Interviewer: The target is cytidine deaminase from the Terrabacteria group: MNGFEQLLAAARAAVAPRQLSETAACGTVGAAIETAGGDVFVGICVDTASSMGFCAEHSAAAAMLTAGQSEIMRIVAVDRHGAVLPPCGRCREFIIQLNAANADTLVMLDSDRSIPLRELLPFR

The starting antibody Fv, numbered sequentially along each chain, is: VH: EVQLVESGGGLVQPGGSLRLSCAASGFTLSDYIMHWVRQAPGKGLEWVAYINADSGDTDYADSVKGRFTISADTSKNTAYLQMNSLRAEDTAVYYCARNQLKNTSTDITNLGYWGQGTLVTVSS VL: DIQMTQSPSSLSASVGDRVTITCRASQDIYSLLAWYQQKPGKAPKLLIYSADSLESGVPSRFSGSGSGTDFTLTISSLQPEDFATYYCQQGDTLPPTFGQGTKVEIK

Computed backbone of the complex, before any changes:
Amino acid sequence: MNGFEQLLAAARAAVAPRQLSETAACGTVGAAIETAGGDVFVGICVDTASSMGFCAEHSAAAAMLTAGQSEIMRIVAVDRHGAVLPPCGRCREFIIQLNAANADTLVMLDSDRSIPLRELLPFR
Amino acid sequence: EVQLVESGGGLVQPGGSLRLSCAASGFTLSDYIMHWVRQAPGKGLEWVAYINADSGDTDYADSVKGRFTISADTSKNTAYLQMNSLRAEDTAVYYCARNQLKNTSTDITNLGYWGQGTLVTVSS
Amino acid sequence: DIQMTQSPSSLSASVGDRVTITCRASQDIYSLLAWYQQKPGKAPKLLIYSADSLESGVPSRFSGSGSGTDFTLTISSLQPEDFATYYCQQGDTLPPTFGQGTKVEIK
């Protein structure tokens, strides 16, 4: 195993789509983070009409930070059909800023590939 | 106030054509996914088509695919259903409906706003 | 397409009765189920979205529950204006699909 089997299962289990109001929905994307210490944190996305929402990766990272950790080994996000979603630019920038070691975070891009986070924007 | 007003229904012979209109007010048409839903006399609700006027995405029920075309004119804030090659089984009240959520990264469908309906009768 | 099956297809009840209508999806739709009320000659009206969230202006005697594939609409004390046909609708996967309807009639 390439180290993503447990994390992928956790991300898929976190998916919980729900409409919250006329202007907000959540849980159509799930994410999972494995920290350098081996702990797993999950999160779901929140979408709002006023652009106050956030990606599932932000949510998972917030849970990790609440537990006092900031160094990420692996990260994955999936949609509600189970397909792997690459992180958006905001998520990549956010994760890198949390800890300098996160340039080396392994990111699952699709069912067959992972790369270090620093390689997602080779020409910053 | 959100309002949807359908028009263009009537009596038509099999093989004929009609164009239904859905005039929208109180919101910008391209901000929401619009749907057509029909109800044959004494029968339940059947989804017909949707349009996302912002992206241009459309889809149709199998029973109408190839015969019906949904479109939108954002300058008139109006959606249309062009119905060709009409059959007796197309006889129904046709409702336009607006998705409750504004166009977001989710494909969640709740039909929060409906027009009054327009009757289409296909009869010799 | 996701098939939605309602039960019962019709029921008779008296004012004040507790009424329960069920809806089953052919696959997991999470909580993405809506309930609509329709009176003769009128457009459907959204009552409940996301299985249990009450639409604004809908009386609190209406409630919804369930997740996954099995869902329930409950009217805790039936009122004269509640005699109507009720439809469930899954909103998880395009195209949205409806149950066949449940007609609630006066006993």

Designer: All structures and binding effects here are computed, not measured.

Interviewer: What happens with heavy L101F plus light Y30W+E55S+T93N?

Designer: Predicted binding is much weaker. In the starting design, heavy Leu101 rests against target Gln19, Thr23 and Ala24, and light Tyr30 against target Val15, Pro17 and Arg80. Larger rings may crowd these sites, but the candidate has no reliable pose, so no single swap can be blamed.

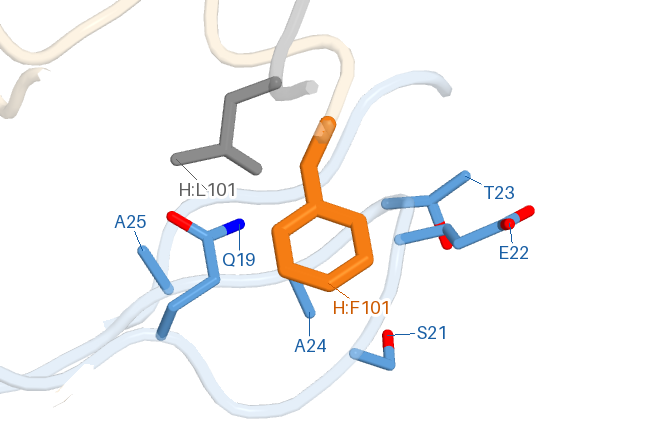
Heavy L101F near target Gln19, Thr23 and Ala24, with the old side chain gray, the new one orange and target residues blue. These views use one predicted model apiece and draw its polar contacts as dashes; the text goes by what most predictions agree on, which may be fewer bonds.

Interviewer: And heavy D107Y+N110R with light Y49V+D52Y?

Designer: This is expected to reduce affinity sharply, and the binding geometry is uncertain. It replaces heavy Asn110, which hydrogen-bonds to target Gln19; light Tyr49, a framework residue touching target Gln19 and Ser21; and light Asp52, salt-bridged to target Arg18. Disturbing these together may be too much.

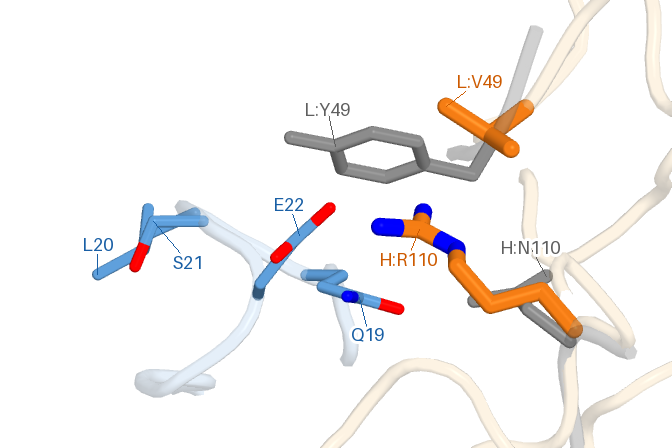
Light Y49V and heavy N110R beside target Gln19 through Glu22.

Interviewer: What about heavy N110F with light S31V?

Designer: The pair is predicted to strengthen binding and becomes the template. Heavy 110, in CDR-H3, trades its hydrogen bond with target Gln19 for packing against it. Light 31, in CDR-L1, gives up a hydrogen bond to the target Pro17 backbone and leans on target Arg18. Polar side chains have hydrocarbon stems, and covering those may be what helps, though the swaps' contributions cannot be separated.

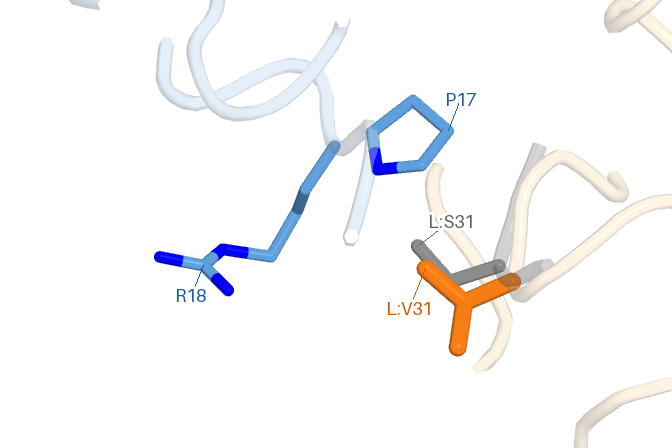
Light S31V beside target Pro17 and Arg18.

Interviewer: How does heavy K102Y fare?

Designer: It is expected to enhance affinity, so it joins the template. The backbone hydrogen bond from this CDR-H3 position to target Glu22 survives, and tyrosine adds packing against target Thr23 and Ala49. The ring probably covers these small side chains better than a flexible, charged lysine does.

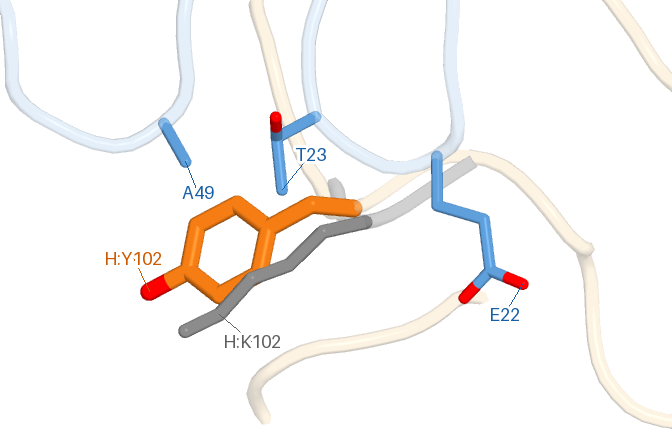
Heavy K102Y with target Glu22, Thr23 and Ala49.

Interviewer: What does heavy Q100F do?

Designer: Predicted binding is essentially unchanged, and the template stays. Glutamine hydrogen-bonds to target Gln19 and touches target Glu22, while phenylalanine packs against both. Contacts also appear elsewhere, including heavy Leu101 with target Ala25 and light Tyr49 with the target Leu20 backbone. These gains may just offset the lost bond.

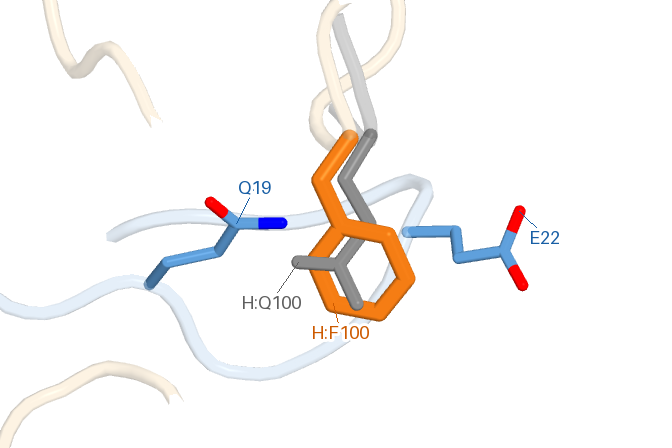
Heavy Q100F beside target Gln19 and Glu22.

Interviewer: How about heavy L101M with light Y30V+S50T+D92K?

Designer: That combination is predicted to weaken binding greatly, leaving no dependable pose. In the template, light Asp92 forms a salt bridge with target Arg80, which lysine could repel instead. Valine also removes the light Tyr30 ring beside that arginine. Both are plausible causes, but the other swaps alter contacts with target Gln19 and could contribute.

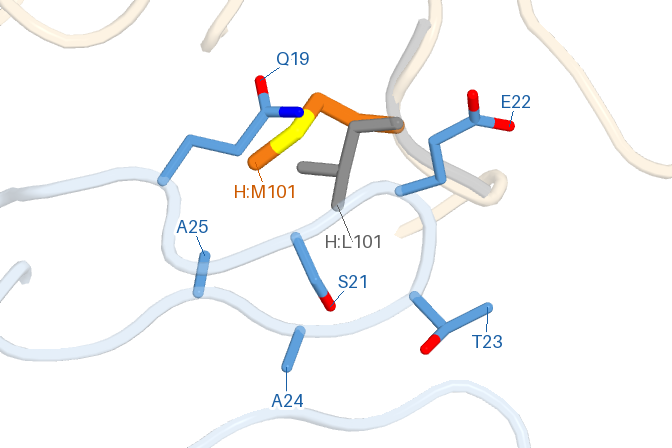
Heavy L101M laid onto the template's pose, near target Gln19, Thr23 and Ala24.

Interviewer: Suppose heavy Q100F is paired with light S53L?

Designer: Expected affinity stays about level, so neither is adopted here. Light Ser53, in CDR-L2, has no lasting contact, whereas leucine reaches target Leu20, a natural hydrophobic partner. Heavy Phe100 touches target Glu22 but loses the bond to target Gln19. The added packing brings no clear net gain.

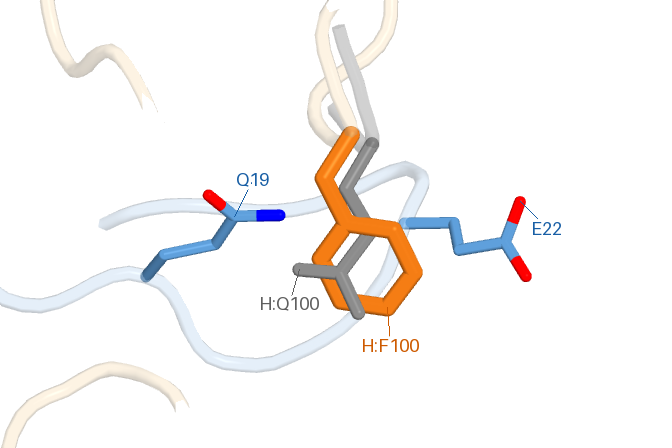
Heavy Q100F with target Gln19 and Glu22.

Interviewer: What comes of heavy N99D+Q100L+Y102F+D107G?

Designer: Predicted binding is far weaker, and the antibody cannot be placed with confidence. The swaps remove the Gln100 amide that bonds to target Gln19 and the hydroxyl of Tyr102. Heavy Asn99 and Asp107 have little or no target contact, but a new charge and a flexible glycine could unsettle CDR-H3.

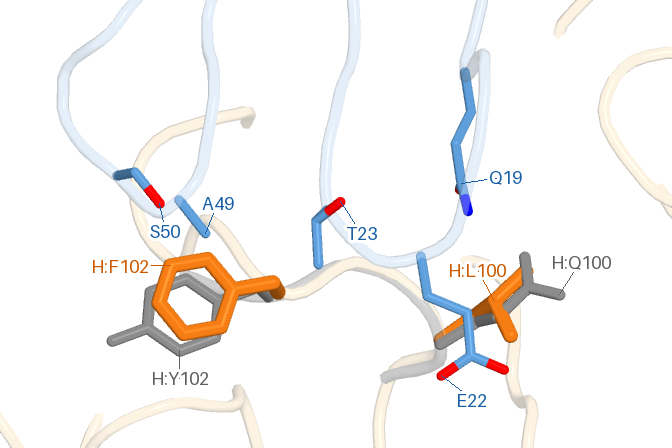
Heavy Y102F+Q100L laid onto the template's pose, near target Gln19, Glu22, Thr23 and Ala49.

Interviewer: And heavy Q100L+F110N with light V31S+D52N?

Designer: These swaps are expected to reduce affinity. Heavy Asn110 regains its hydrogen bond to target Gln19, while heavy Leu100 keeps only packing there and on target Glu22. Light Ser31 loses the contact with target Arg18, and light 52 has no steady contact before or after. Undoing the earlier favorable pair is a likely cause, though it is not isolated.

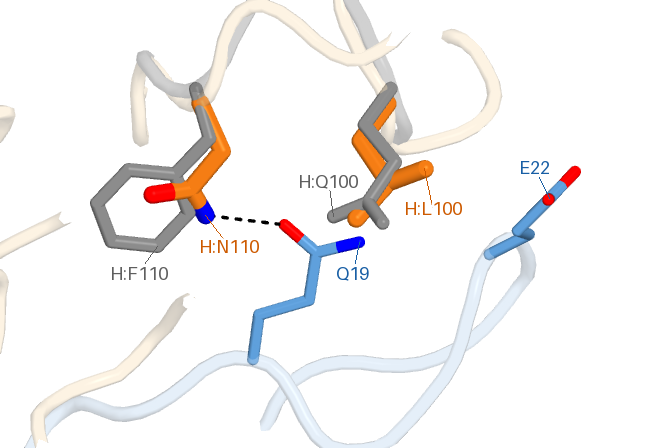
Heavy Q100L+F110N beside target Gln19 and Glu22.

Interviewer: What about light E55R alone?

Designer: It makes no appreciable difference to predicted binding, and the template holds. Light Glu55, in CDR-L2, sits near target Glu22, another negative charge. Arginine removes that pairing but only grazes the glutamate, without a salt bridge, which may be why little changes.

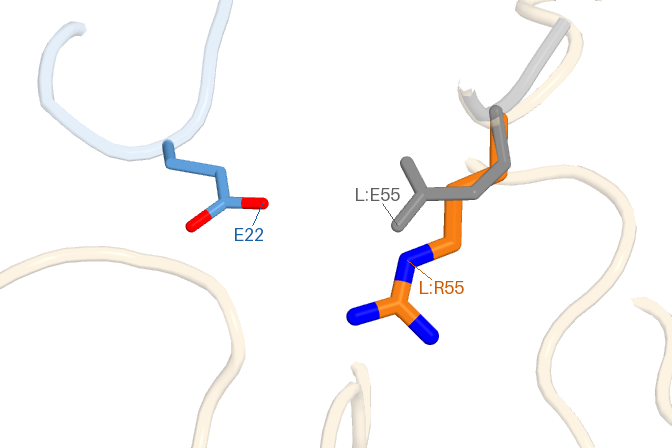
Light E55R near target Glu22.

Interviewer: What if heavy Q100F+D107Y is combined with light S53L+E55R?

Designer: Predicted binding is stronger, and all four swaps enter the template. Heavy Phe100 packs against target Glu22, light Leu53 meets target Leu20, and heavy Leu101 extends to target Ala25. Light Arg55 removes the like-charge pairing without making a steady contact. Heavy 107 only brushes target Arg80, as aspartate or tyrosine. D107Y is the only swap absent from the neutral candidates, but its contacts do not explain the gain, so the credit belongs to the combination.

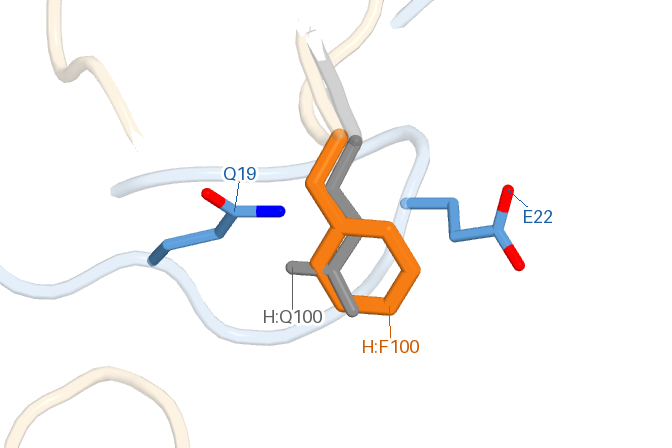
Heavy Q100F near target Gln19 and Glu22.

Interviewer: How does heavy L101I+Y113D turn out?

Designer: It is predicted to weaken binding and is not kept. Isoleucine holds on to target Gln19, Ala24 and Ala25 but loses Thr23. Heavy Tyr113 packs against target Glu22 and hydrogen-bonds to it; aspartate does neither, and the salt bridge from heavy Arg98 to that glutamate also disappears. An acid seems ill suited near Glu22, though either swap could matter.

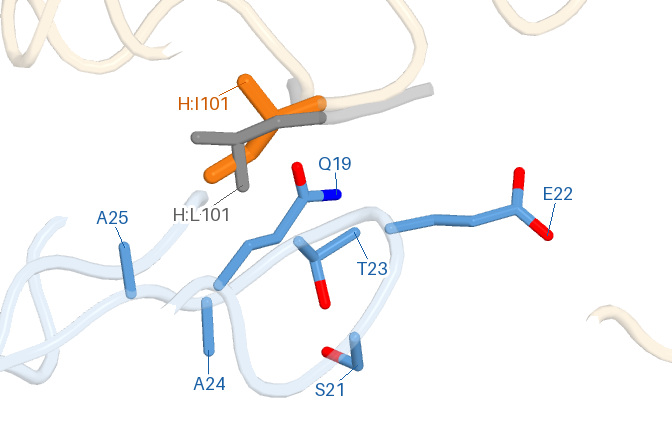
Heavy L101I with target Gln19, Thr23, Ala24 and Ala25.

Interviewer: And heavy F100L with light Y49P+L53D+D92N?

Designer: Affinity is expected to fall steeply. Heavy Leu100 still touches target Glu22, but light Pro49 and Asp53 lose their hold on target Gln19 and Leu20, and light Ser50 no longer bonds to the Gln19 backbone. Light Asn92 hydrogen-bonds to target Arg80 but cannot keep the salt bridge. The light chain thus loosens at separate sites, which probably adds up.

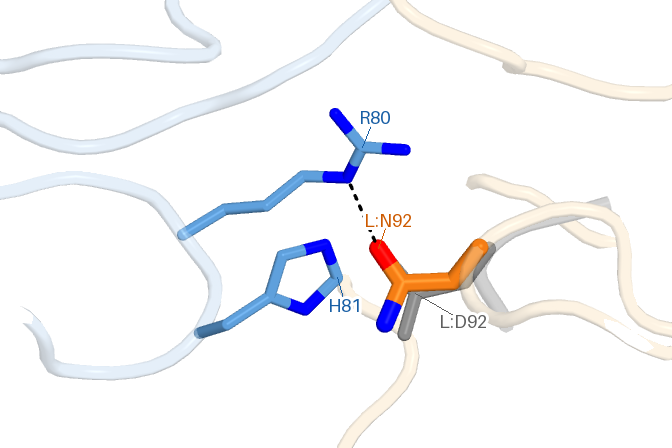
Light D92N beside target Arg80 and His81.

Interviewer: What follows from heavy F100Y with light Y30T?

Designer: Here predicted binding is much weaker. Heavy Tyr100 packs against target Glu22 as phenylalanine does. Light Thr30, in CDR-L1, keeps only target Pro17, losing Val15, Arg80 and the hydrogen bond to the Arg80 backbone. Threonine looks too short to span this patch, although the added hydroxyl at heavy 100 may also cost something.

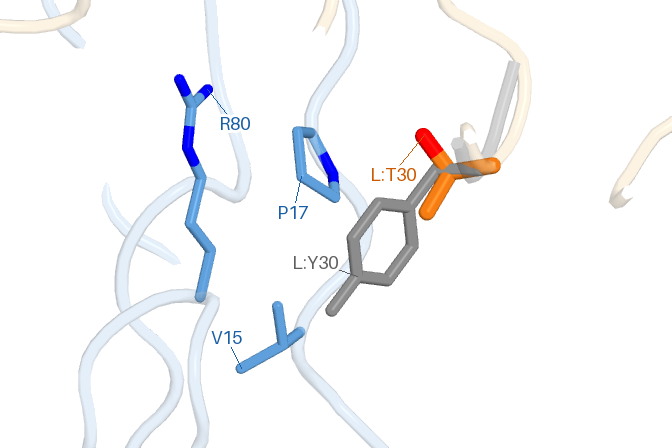
Light Y30T with target Val15, Pro17 and Arg80.

Interviewer: What about heavy Y102R with light Y30L?

Designer: This pair is expected to reduce affinity greatly, and no trustworthy pose emerges. Heavy 102 returns to a long, positive side chain in place of the ring on target Thr23 and Ala49. Leucine at light 30 is hydrophobic, but lacks tyrosine's flat face and hydroxyl. Either loss could be responsible.

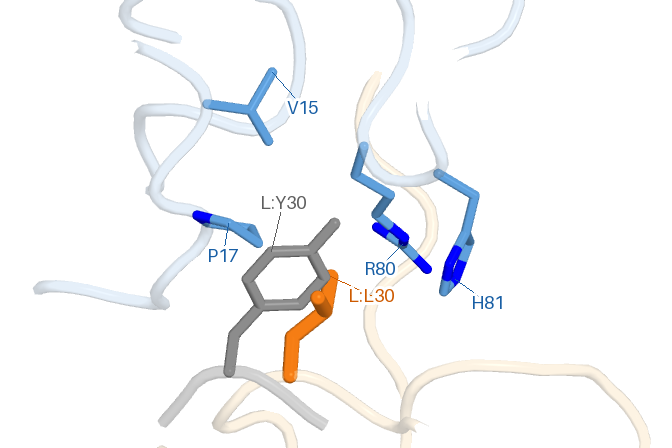
Light Y30L near target Val15, Pro17, Arg80 and His81.

Interviewer: And light Y30G by itself?

Designer: Predicted binding is weaker, so the template stands. Glycine loses the contacts with target Val15, Pro17 and Arg80, and heavy Thr104 also slips off target Asp47. As a lone swap, it shows that the tyrosine contributes in the model. The drop is smaller than with the combined swaps involving light 30, so their other changes may matter too.

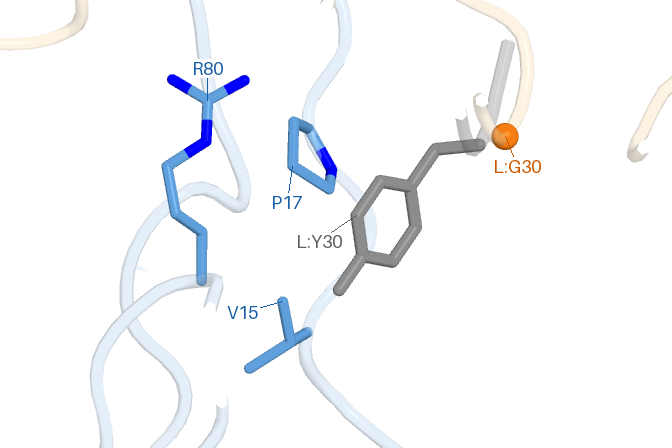
Light Y30G beside target Val15, Pro17 and Arg80.

Interviewer: Which design is best overall?

Designer: The template carrying heavy Q100F+K102Y+D107Y+N110F and light S31V+S53L+E55R. Its predicted binding is far stronger than the starting design's, with moderate confidence in the modelled interface.

Its sequence is: VH: EVQLVESGGGLVQPGGSLRLSCAASGFTLSDYIMHWVRQAPGKGLEWVAYINADSGDTDYADSVKGRFTISADTSKNTAYLQMNSLRAEDTAVYYCARNFLYNTSTYITFLGYWGQGTLVTVSS VL: DIQMTQSPSSLSASVGDRVTITCRASQDIYVLLAWYQQKPGKAPKLLIYSADLLRSGVPSRFSGSGSGTDFTLTISSLQPEDFATYYCQQGDTLPPTFGQGTKVEIK

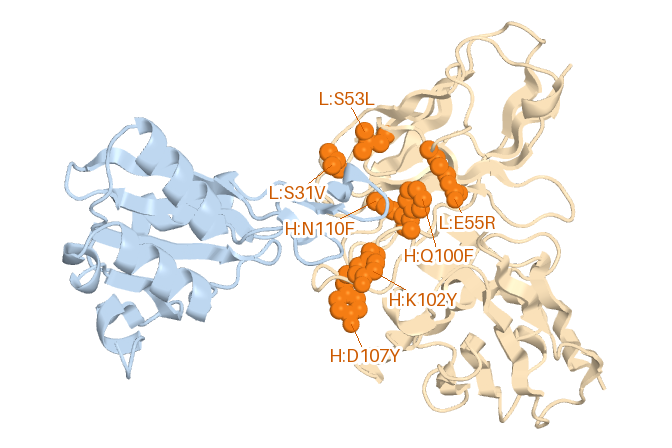
The final complex, with the target pale blue, the binder pale orange and side chains that differ from the start as orange spheres.

Interviewer: What does this target want from a binder?

Designer: The predictions favor nonpolar and aromatic cover along target Pro17 through Ala25. On the heavy chain, that means leucine at 101, tyrosine at 102 against target Thr23 and Ala49, and phenylalanine at 110 against target Gln19. On the light chain, it means valine at 31 on target Arg18, with Leu32 and Tyr49 retained. Heavy Phe100 and Tyr107 and light Leu53 and Arg55 are supported only as a group.

They also favor keeping polar partners for the target's charges: heavy Arg98 and Tyr113 for Glu22, and light Asp92 for Arg80, with light Tyr30 bridging to target Val15 and Pro17. They argue against shrinking light Tyr30 and, less directly, against an acid at heavy 113, losing the negative charge at light 92, or replacing several established contacts at once.